Scientist: The target is a bacterial hemerythrin family protein: MLNQPLIWDAKFEIGVEEIDQQHRFFLSLINRLSIELERNDNQKYLLALFSELNAYARFHFISEENIMLRAAYPNLEEHRRQHLELVEQLHAKEWKLRSRSSAEEGGHIVAFLVQWFLVHTSQEDKQFADFLLS

The starting design is an 84-residue minibinder: QSFKEMQKIVEKKAKERGNEKIIEVALALLAVYYMKGFKEDVEEFMDQNEKALKANREEYGLEGYSLEELREIVKKLIEEAVNN

Modelled complex:
Amino acid sequence: MLNQPLIWDAKFEIGVEEIDQQHRFFLSLINRLSIELERNDNQKYLLALFSELNAYARFHFISEENIMLRAAYPNLEEHRRQHLELVEQLHAKEWKLRSRSSAEEGGHIVAFLVQWFLVHTSQEDKQFADFLLS
Amino acid sequence: QSFKEMQKIVEKKAKERGNEKIIEVALALLAVYYMKGFKEDVEEFMDQNEKALKANREEYGLEGYSLEELREIVKKLIEEAVNN
């Protein structure tokens, strides 16, 4: 899938330091997953990395929701629902990865995560950042 | 040019050309291209990401397109998005 790593760029920052740091780490997990899918030589390790990414996503969502709660963000509950939907999608993709074991079959997972990351940072978190400035 | 603006261009052009079913594949690959910083041209990007294209073809049920057909449609959509 990726012959070159995905690169953190200042354009992904929303201006909340804790969230930006977590986004950087999440991107690093996507890069590691991409490397292991391309190597396709250790399915057990690949699944362990995907489990770590799932756990980190859940942690990140709780952390983000807590920041929104403290700020009294009016759209918090809708944001929580969207986060739960992604967690369910990640679980389904993990199941598919366990039952298919080729790098070719895993390539859609990386692209999905990258697209999700961009939408999450540029649309959902931007909306929250705009609220903080109002 | 933001990813959201490029996304709108892909959606518009795909619908105009009767390729609505290909939108999700094109956006997935555009997202990867965007995150890599547009270092190579689109032709080279498509060559380097053929495995991802195959996987997305299967995931979205697009085996009715040959891989070559899908590649050219996706490449053109990405080119339109990055050149506007």
């Amino acid at each position: 899938m990726l012959n070159q790593p995905l690169i953190w760029d200042a354009k992904f920052e929303i201006g909340v330091e804790e969230i930006d740091q977590q986004h950087r780490f999440f991107l690093s997990l996507i890069n590691r997953l991409s490397i292991e899918l391309e190597r396709n030589d250790n399915q057990k390790y690949l699944l362990a990395l995907f489990s770590e990414l799932n756990a980190y996503a859940r942690f990140h969502f709780i952390s983000e929701e807590n920041i929104m709660l403290r700020a009294a963000y009016p759209n918090l509950e809708e944001h929580r629902r969207q986060h739960l939907e992604l967690v369910e999608q990640l679980h389904a993709k993990e199941w598919k990865l366990r039952s298919r074991s080729s790098a070719e079959e895993g390539g859609h997972i990386v692209a999905f995560l990258v697209q999700w990351f961009l939408v999450h940072t540029s649309q959902e978190d931007k909306q929250f950042a705009d609220f903080l400035l109002s | 040019q933001s990813f959201k603006e490029m996304q709108k261009i892909v959606e518009k052009k795909a619908k105009e050309r009767g390729n609505e079913k290909i939108i999700e594949v094109a956006l997935a690959l555009l997202a990867v291209y965007y995150m890599k910083g547009f270092k190579e041209d689109v032709e080279e990007f498509m060559d380097q990401n053929e495995k991802a294209l195959k996987a997305n073809r299967e995931e979205y049920g697009l085996e009715g397109y040959s891989l070559e057909e899908l590649r050219e449609i996706v490449k053109k959509l990405i080119e339109e998005a990055v050149n506007n």

How does it sit?

Colleague: Nothing here was made or measured; structures and outcomes alike are computed. Binder helix 2 lies against the target's Ala111 to Leu118 stretch, with its Met35 among hydrophobic side chains. Helix 1 reaches target Leu118 and Gln123, while helix 3 meets Gly107 and His108 and forms salt bridges nearby.

Scientist: What about p.Val32Phe with p.Gln48Glu? Val32 packs against target Ala111 and Val114; Gln48 grazes target Asn3.

Colleague: The modelled interaction gets weaker, with no reliable pose. Phenylalanine may be too bulky, though the added charge could also matter.

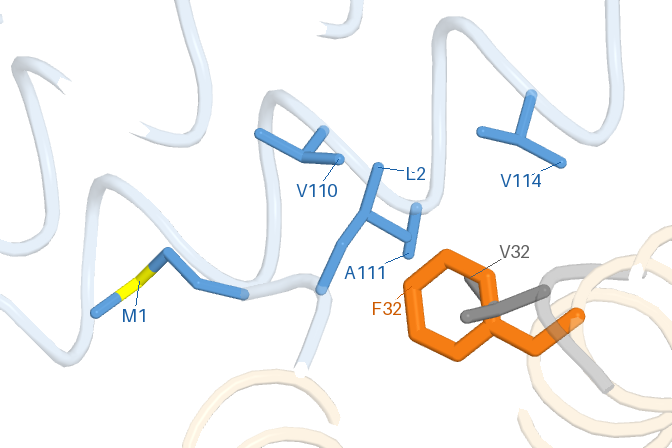
Binder p.Val32Phe near target Ala111 and Val114, with the old side chain gray, the new orange and target residues blue. Each close-up shows one of several predicted models, with close polar atoms joined by dashes; the discussion ignores those that don't recur across predictions.

Scientist: And p.Ala52Leu? That helix 3 alanine hardly reaches target Gly107.

Colleague: This mutant strengthens the modelled interaction and becomes the working design. Leu52 reaches target Ala111, probably filling space beside small residues, although contacts with target Val114 and His108 loosen elsewhere.

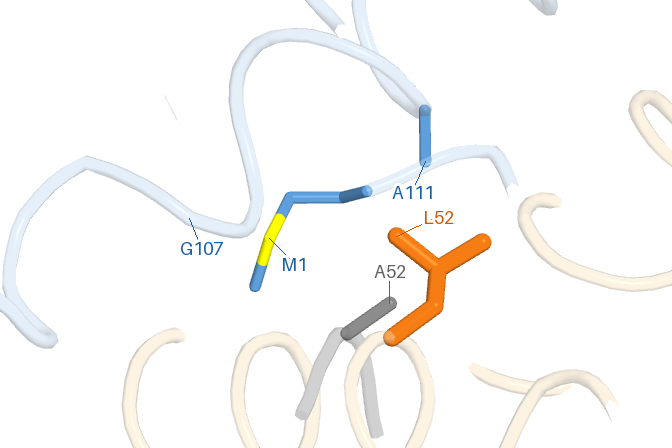
Binder p.Ala52Leu beside target Gly107 and Ala111.

Scientist: Suppose we combine p.Ala28Thr and p.Leu52Lys. Ala28 now only brushes target Ala111 and Gln115, while Leu52 rests on Ala111.

Colleague: The predicted interaction is far weaker, and placement is uncertain. A charge on that nonpolar patch is plausibly costly, but threonine may contribute.

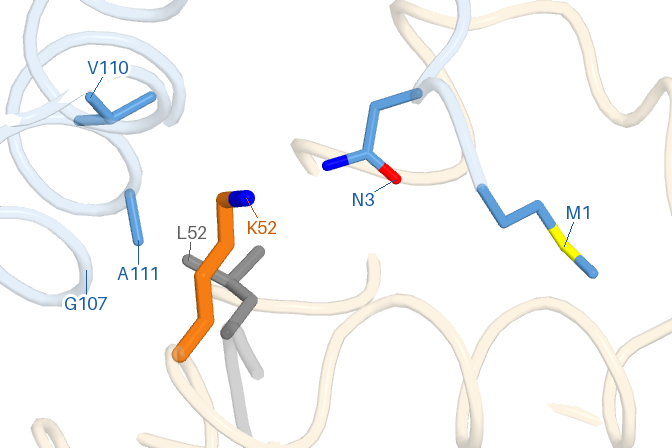
Binder p.Leu52Lys near target Gly107, Val110 and Ala111.

Scientist: Take p.Phe3Tyr and p.Leu27Lys. Phe3 lies on target Leu118 and Val119; binder Leu27 skims target Gln115.

Colleague: The modelled interaction gets stronger, so both stay. Tyr3 keeps the ring's contacts and adds target Gln115, which Lys27 still only skims. That suggests tyrosine matters more, without isolating it.

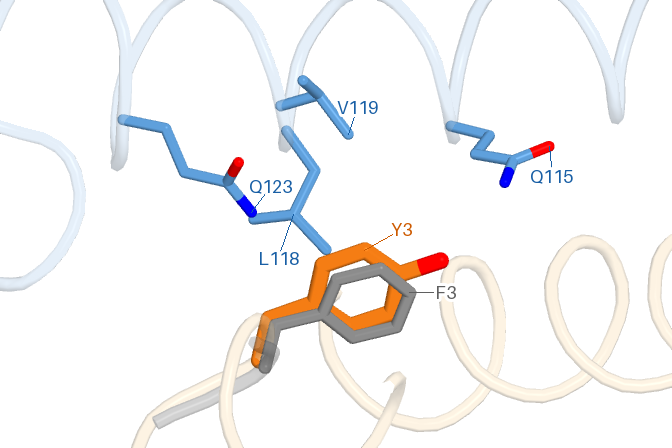
Binder p.Phe3Tyr with target Gln115, Leu118 and Val119.

Scientist: What does p.Ala55Glu do? Ala55 sits against target Gly107.

Colleague: It weakens the modelled interaction sharply. Glu55 hydrogen-bonds to Gly107's backbone but presses against target Glu105, and binder Val32, Lys36 and Leu52 lose contacts. Like-charge repulsion and crowding probably outweigh the new bond.

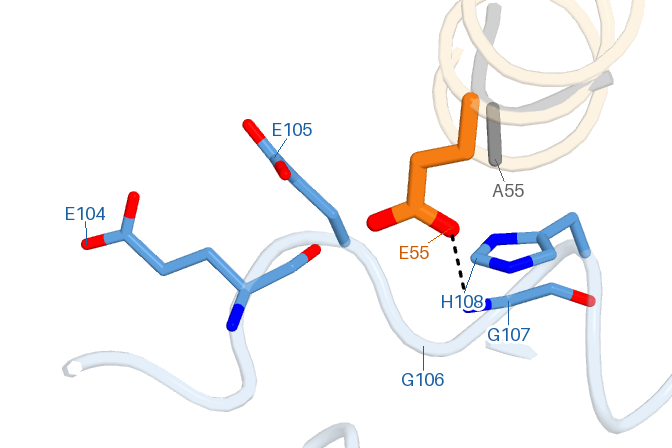
Binder p.Ala55Glu near target Glu105 and Gly107.

Scientist: How about p.Ala28Tyr with p.Asn56Leu? Ala28 has little contact with target Ala111 and Gln115; Asn56 leans on target His108.

Colleague: Together they give a stronger modelled interaction and join the working design. Tyr28 covers target Ala111, Phe112 and Gln115, while Leu56 spans His108 and Ala111. Both probably bury more nonpolar surface, so neither gets sole credit.

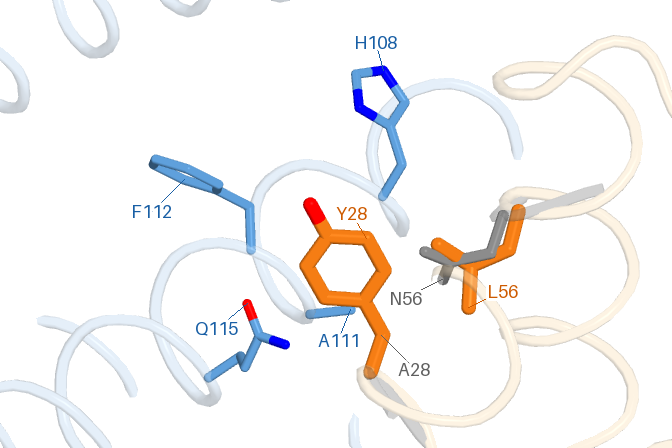
Binder p.Ala28Tyr and p.Asn56Leu around target His108, Ala111, Phe112 and Gln115.

Scientist: Consider p.Lys4Val and p.Leu52Phe. Lys4 contacts target Gln123, and Leu52 contacts target Gly107 and Ala111.

Colleague: The predicted interaction weakens. Val4 still meets Gln123. Phe52 keeps Gly107 but trades Ala111 for target Met1, Leu2 and Val110, and binder Gln48 loses its hydrogen bond to target Asn3. The ring may unsettle the fit despite touching more.

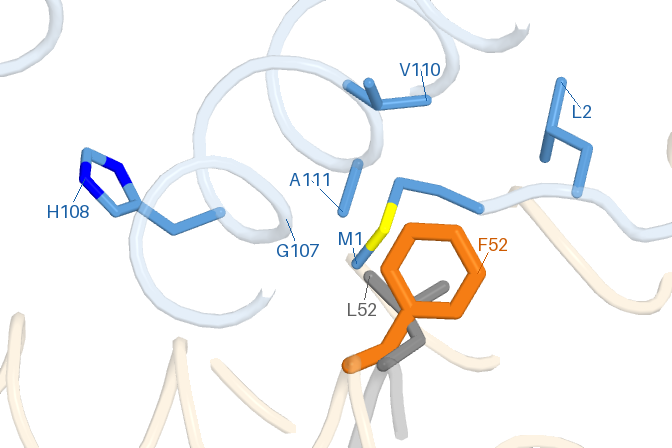
Binder p.Leu52Phe among target Met1, Leu2, Gly107 and Val110.

Scientist: What of p.Lys27Leu with p.Glu59Ala? Lys27 is marginal beside target Gln115. Glu59 forms a salt bridge with target Lys96 and a hydrogen bond with His108.

Colleague: The modelled interaction becomes much weaker, without a dependable pose. Leu27 is tolerated in earlier designs, so losing the carboxylate is the likelier cause.

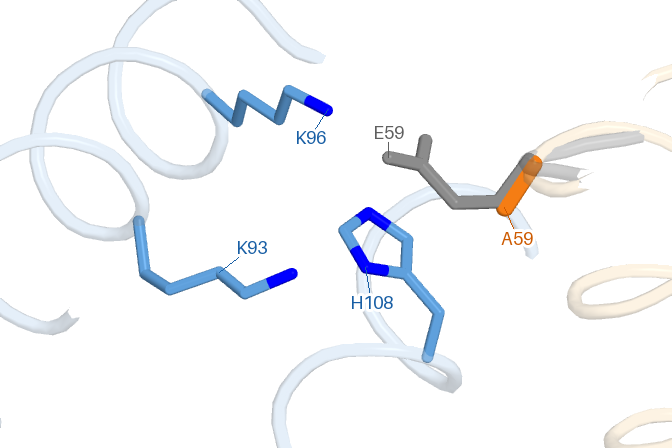
Binder p.Glu59Ala, laid onto the earlier design's pose, near target Lys93, Lys96 and His108.

Scientist: And p.Lys36Tyr plus p.Glu58Gln? Lys36 touches target Leu2 and bonds to its backbone; Glu58 sits near the similarly charged target Glu105.

Colleague: Here the modelled interaction strengthens, and both carry forward. Tyr36 lies along target Asn3, Gln4 and Leu6, hydrogen-bonding to the backbone of the first two. Gln58 hydrogen-bonds to Glu105. Better loop contact and relieved repulsion could each help.

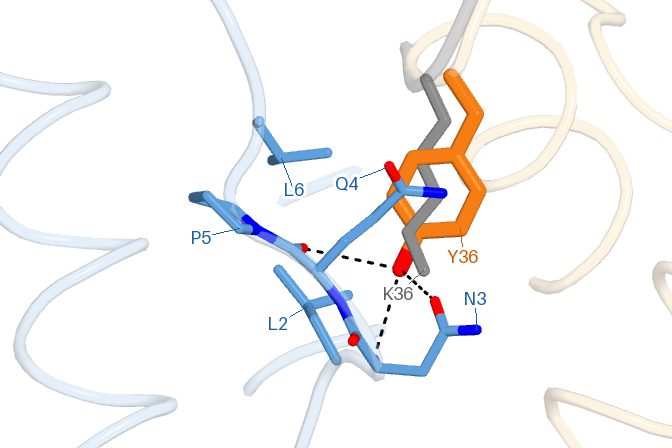
Binder p.Lys36Tyr along target Leu2 to Leu6.

Scientist: What happens with p.Tyr3Leu and p.Gln58Thr? Tyr3 hydrogen-bonds to target Gln115 and covers Leu118 and Val119; Gln58 bonds to target Glu105.

Colleague: A far weaker interaction is predicted, with no trustworthy placement. Leucine lacks the ring and hydroxyl, and threonine may fall short of Glu105.

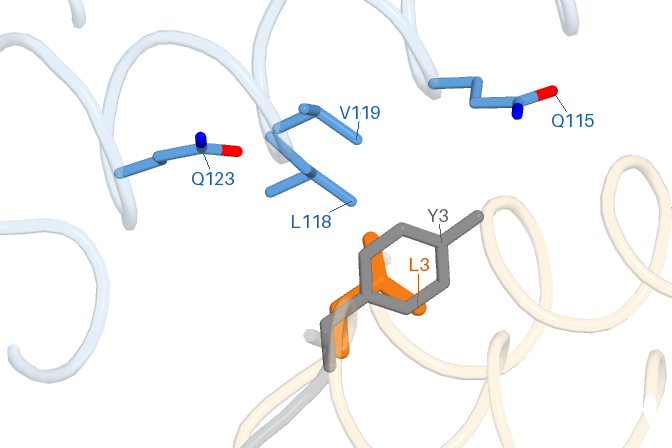
Binder p.Tyr3Leu near target Gln115, Leu118 and Val119.

Scientist: Then p.Tyr28Val with p.Ala31Trp? Both old residues touch target Gln115, and Tyr28 also covers Ala111 and Phe112.

Colleague: The modelled interaction weakens greatly, leaving the pose unresolved. Valine presumably gives up coverage, while tryptophan may not fit where alanine lies close to the target helix.

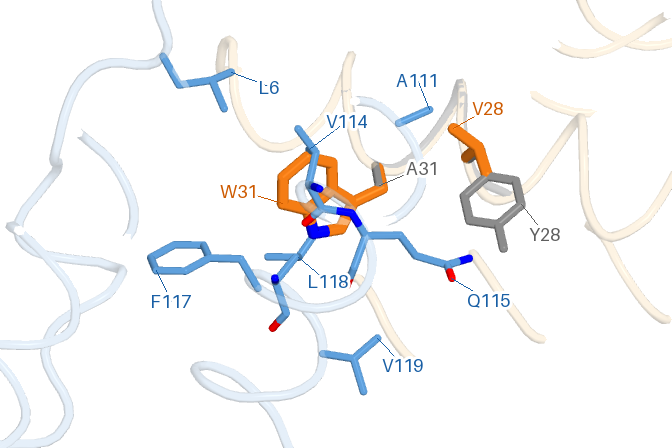
Binder p.Tyr28Val and p.Ala31Trp, laid onto the earlier design's pose, near target Ala111, Val114 and Gln115.

Scientist: How do p.Lys4Arg and p.Leu52Lys fare? Lys4 rests on target Gln123, Leu52 on target Gly107 and Ala111.

Colleague: This mutant's predicted interaction is much weaker, with no convincing pose. Arginine preserves the charge, and both mutants containing Lys52 fare similarly, so suspicion falls there.

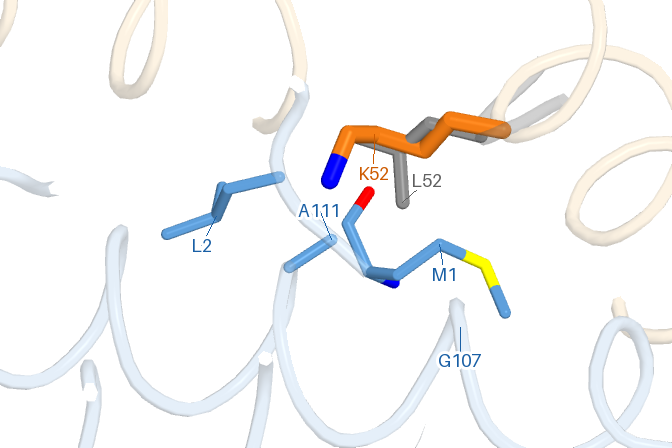
Binder p.Leu52Lys, laid onto the earlier design's pose, near target Gly107 and Ala111.

Scientist: What about p.Tyr36Lys and p.Glu59Asp? Tyr36 holds the target's N-terminal loop; Glu59 engages target Lys96 and His108.

Colleague: They leave the modelled interaction far weaker and the placement unreliable. Earlier designs dock with Lys36, which suggests aspartate is too short despite its matching charge. Losing tyrosine may compound that.

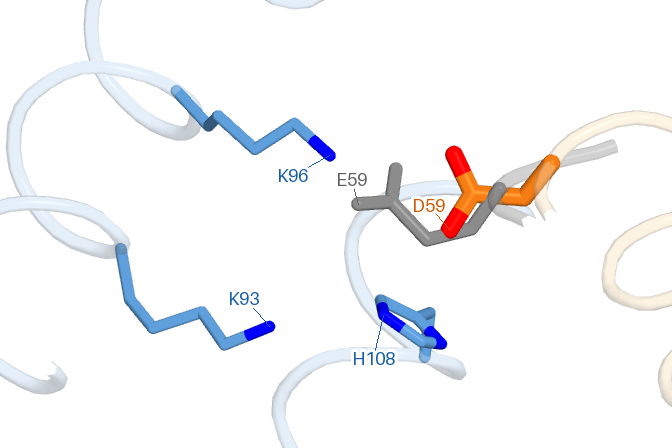
Binder p.Glu59Asp near target Lys93, Lys96 and His108.

Scientist: Take p.Met35Asn with p.Tyr36His. Met35 nestles among target Phe12, Val114, Phe117 and Leu118, while Tyr36 lines target Asn3, Gln4 and Leu6.

Colleague: The modelled interaction gets much weaker, and no clear pose emerges. A short polar amide probably suits that hydrophobic pocket poorly, and histidine may miss tyrosine's backbone bonds.

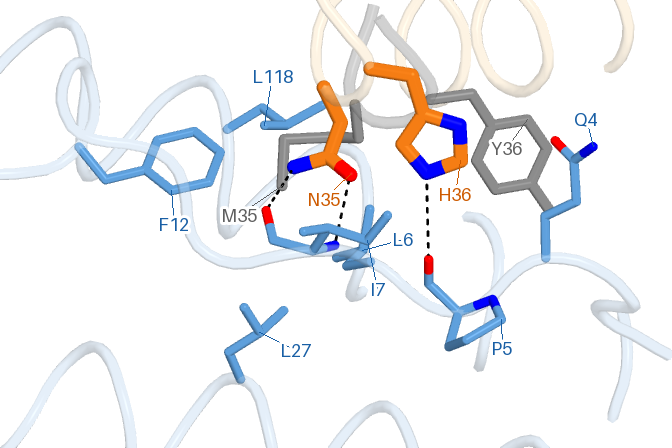
Binder p.Met35Asn and p.Tyr36His near target Gln4, Leu6, Phe12 and Leu118.

Scientist: And p.Lys51Arg with p.Leu52Tyr? Lys51 forms a salt bridge with target Glu38; Leu52 covers target Gly107 and Ala111.

Colleague: The predicted interaction weakens substantially. Arg51 keeps the bridge and adds target Leu2. Tyr52, like phenylalanine, leaves Ala111 for Val110, while binder Tyr3 and Tyr36 each lose a hydrogen bond. A ring here may shift the whole fit, though arginine's part is unresolved.

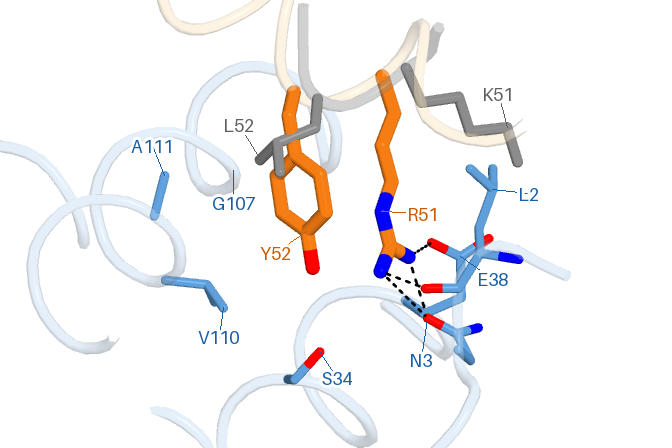
Binder p.Lys51Arg and p.Leu52Tyr near target Leu2, Glu38, Gly107 and Val110.

Scientist: What comes of p.Ala31Ser and p.Val32Ile? Ala31 touches target Gln115; Val32 touches target Leu2 and Val114.

Colleague: The modelled interaction is weaker. Both keep their contacts and Ile32 adds target Ala111, but binder Tyr3 loses packing against Gln115, and Met35 against Val114. Even a little extra bulk may push the helices apart.

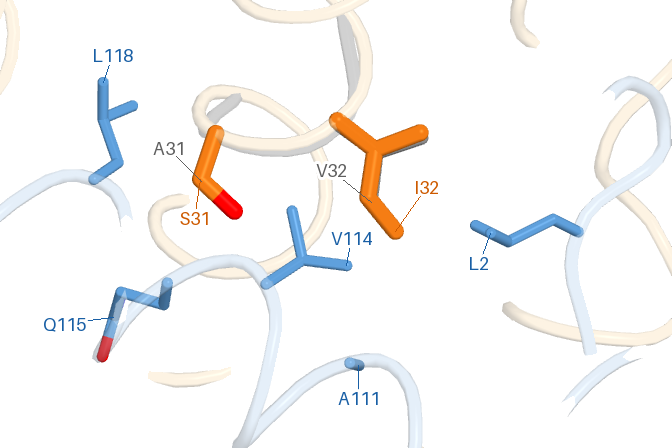
Binder p.Ala31Ser and p.Val32Ile near target Leu2, Ala111, Val114 and Gln115.

Scientist: Which design comes out best?

Colleague: The working design, carrying p.Phe3Tyr, p.Leu27Lys, p.Ala28Tyr, p.Lys36Tyr, p.Ala52Leu, p.Asn56Leu and p.Glu58Gln. Its modelled interaction is far stronger than the starting design's, and its interface is confidently predicted.

Its sequence is: QSYKEMQKIVEKKAKERGNEKIIEVAKYLLAVYYMYGFKEDVEEFMDQNEKLLKALRQEYGLEGYSLEELREIVKKLIEEAVNN

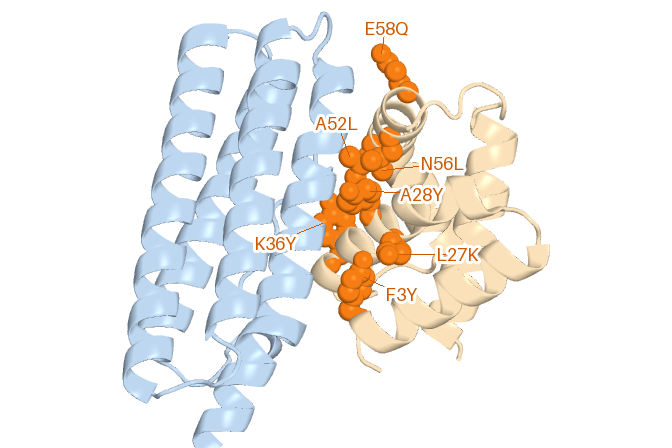
The final complex, target pale blue and binder pale orange, with side chains that differ from the start as orange spheres.

Scientist: So what does this target want from a binder?

Colleague: The predictions favor a hydrophobic core: binder Met35 in the pocket by target Phe12 and Phe117, with Tyr28, Leu52 and Leu56 around target Ala111. At the edges, they favor tyrosines that both pack and hydrogen-bond, Tyr3 at target Gln115 and Tyr36 along the N-terminal loop. Binder position 59 seems to need glutamate's charge and reach toward target Lys96, Lys51 pairs with target Glu38, and neutral Gln58 suits target Glu105.

They disfavor enlarging binder positions 31 and 32, putting lysine or a ring at 52, making 35 polar, or placing an acid near target Glu105. Only the leucine at 52 and the unfavorable glutamate at 55 appear as single changes, so the other preferences are inferred from pairs or from contacts.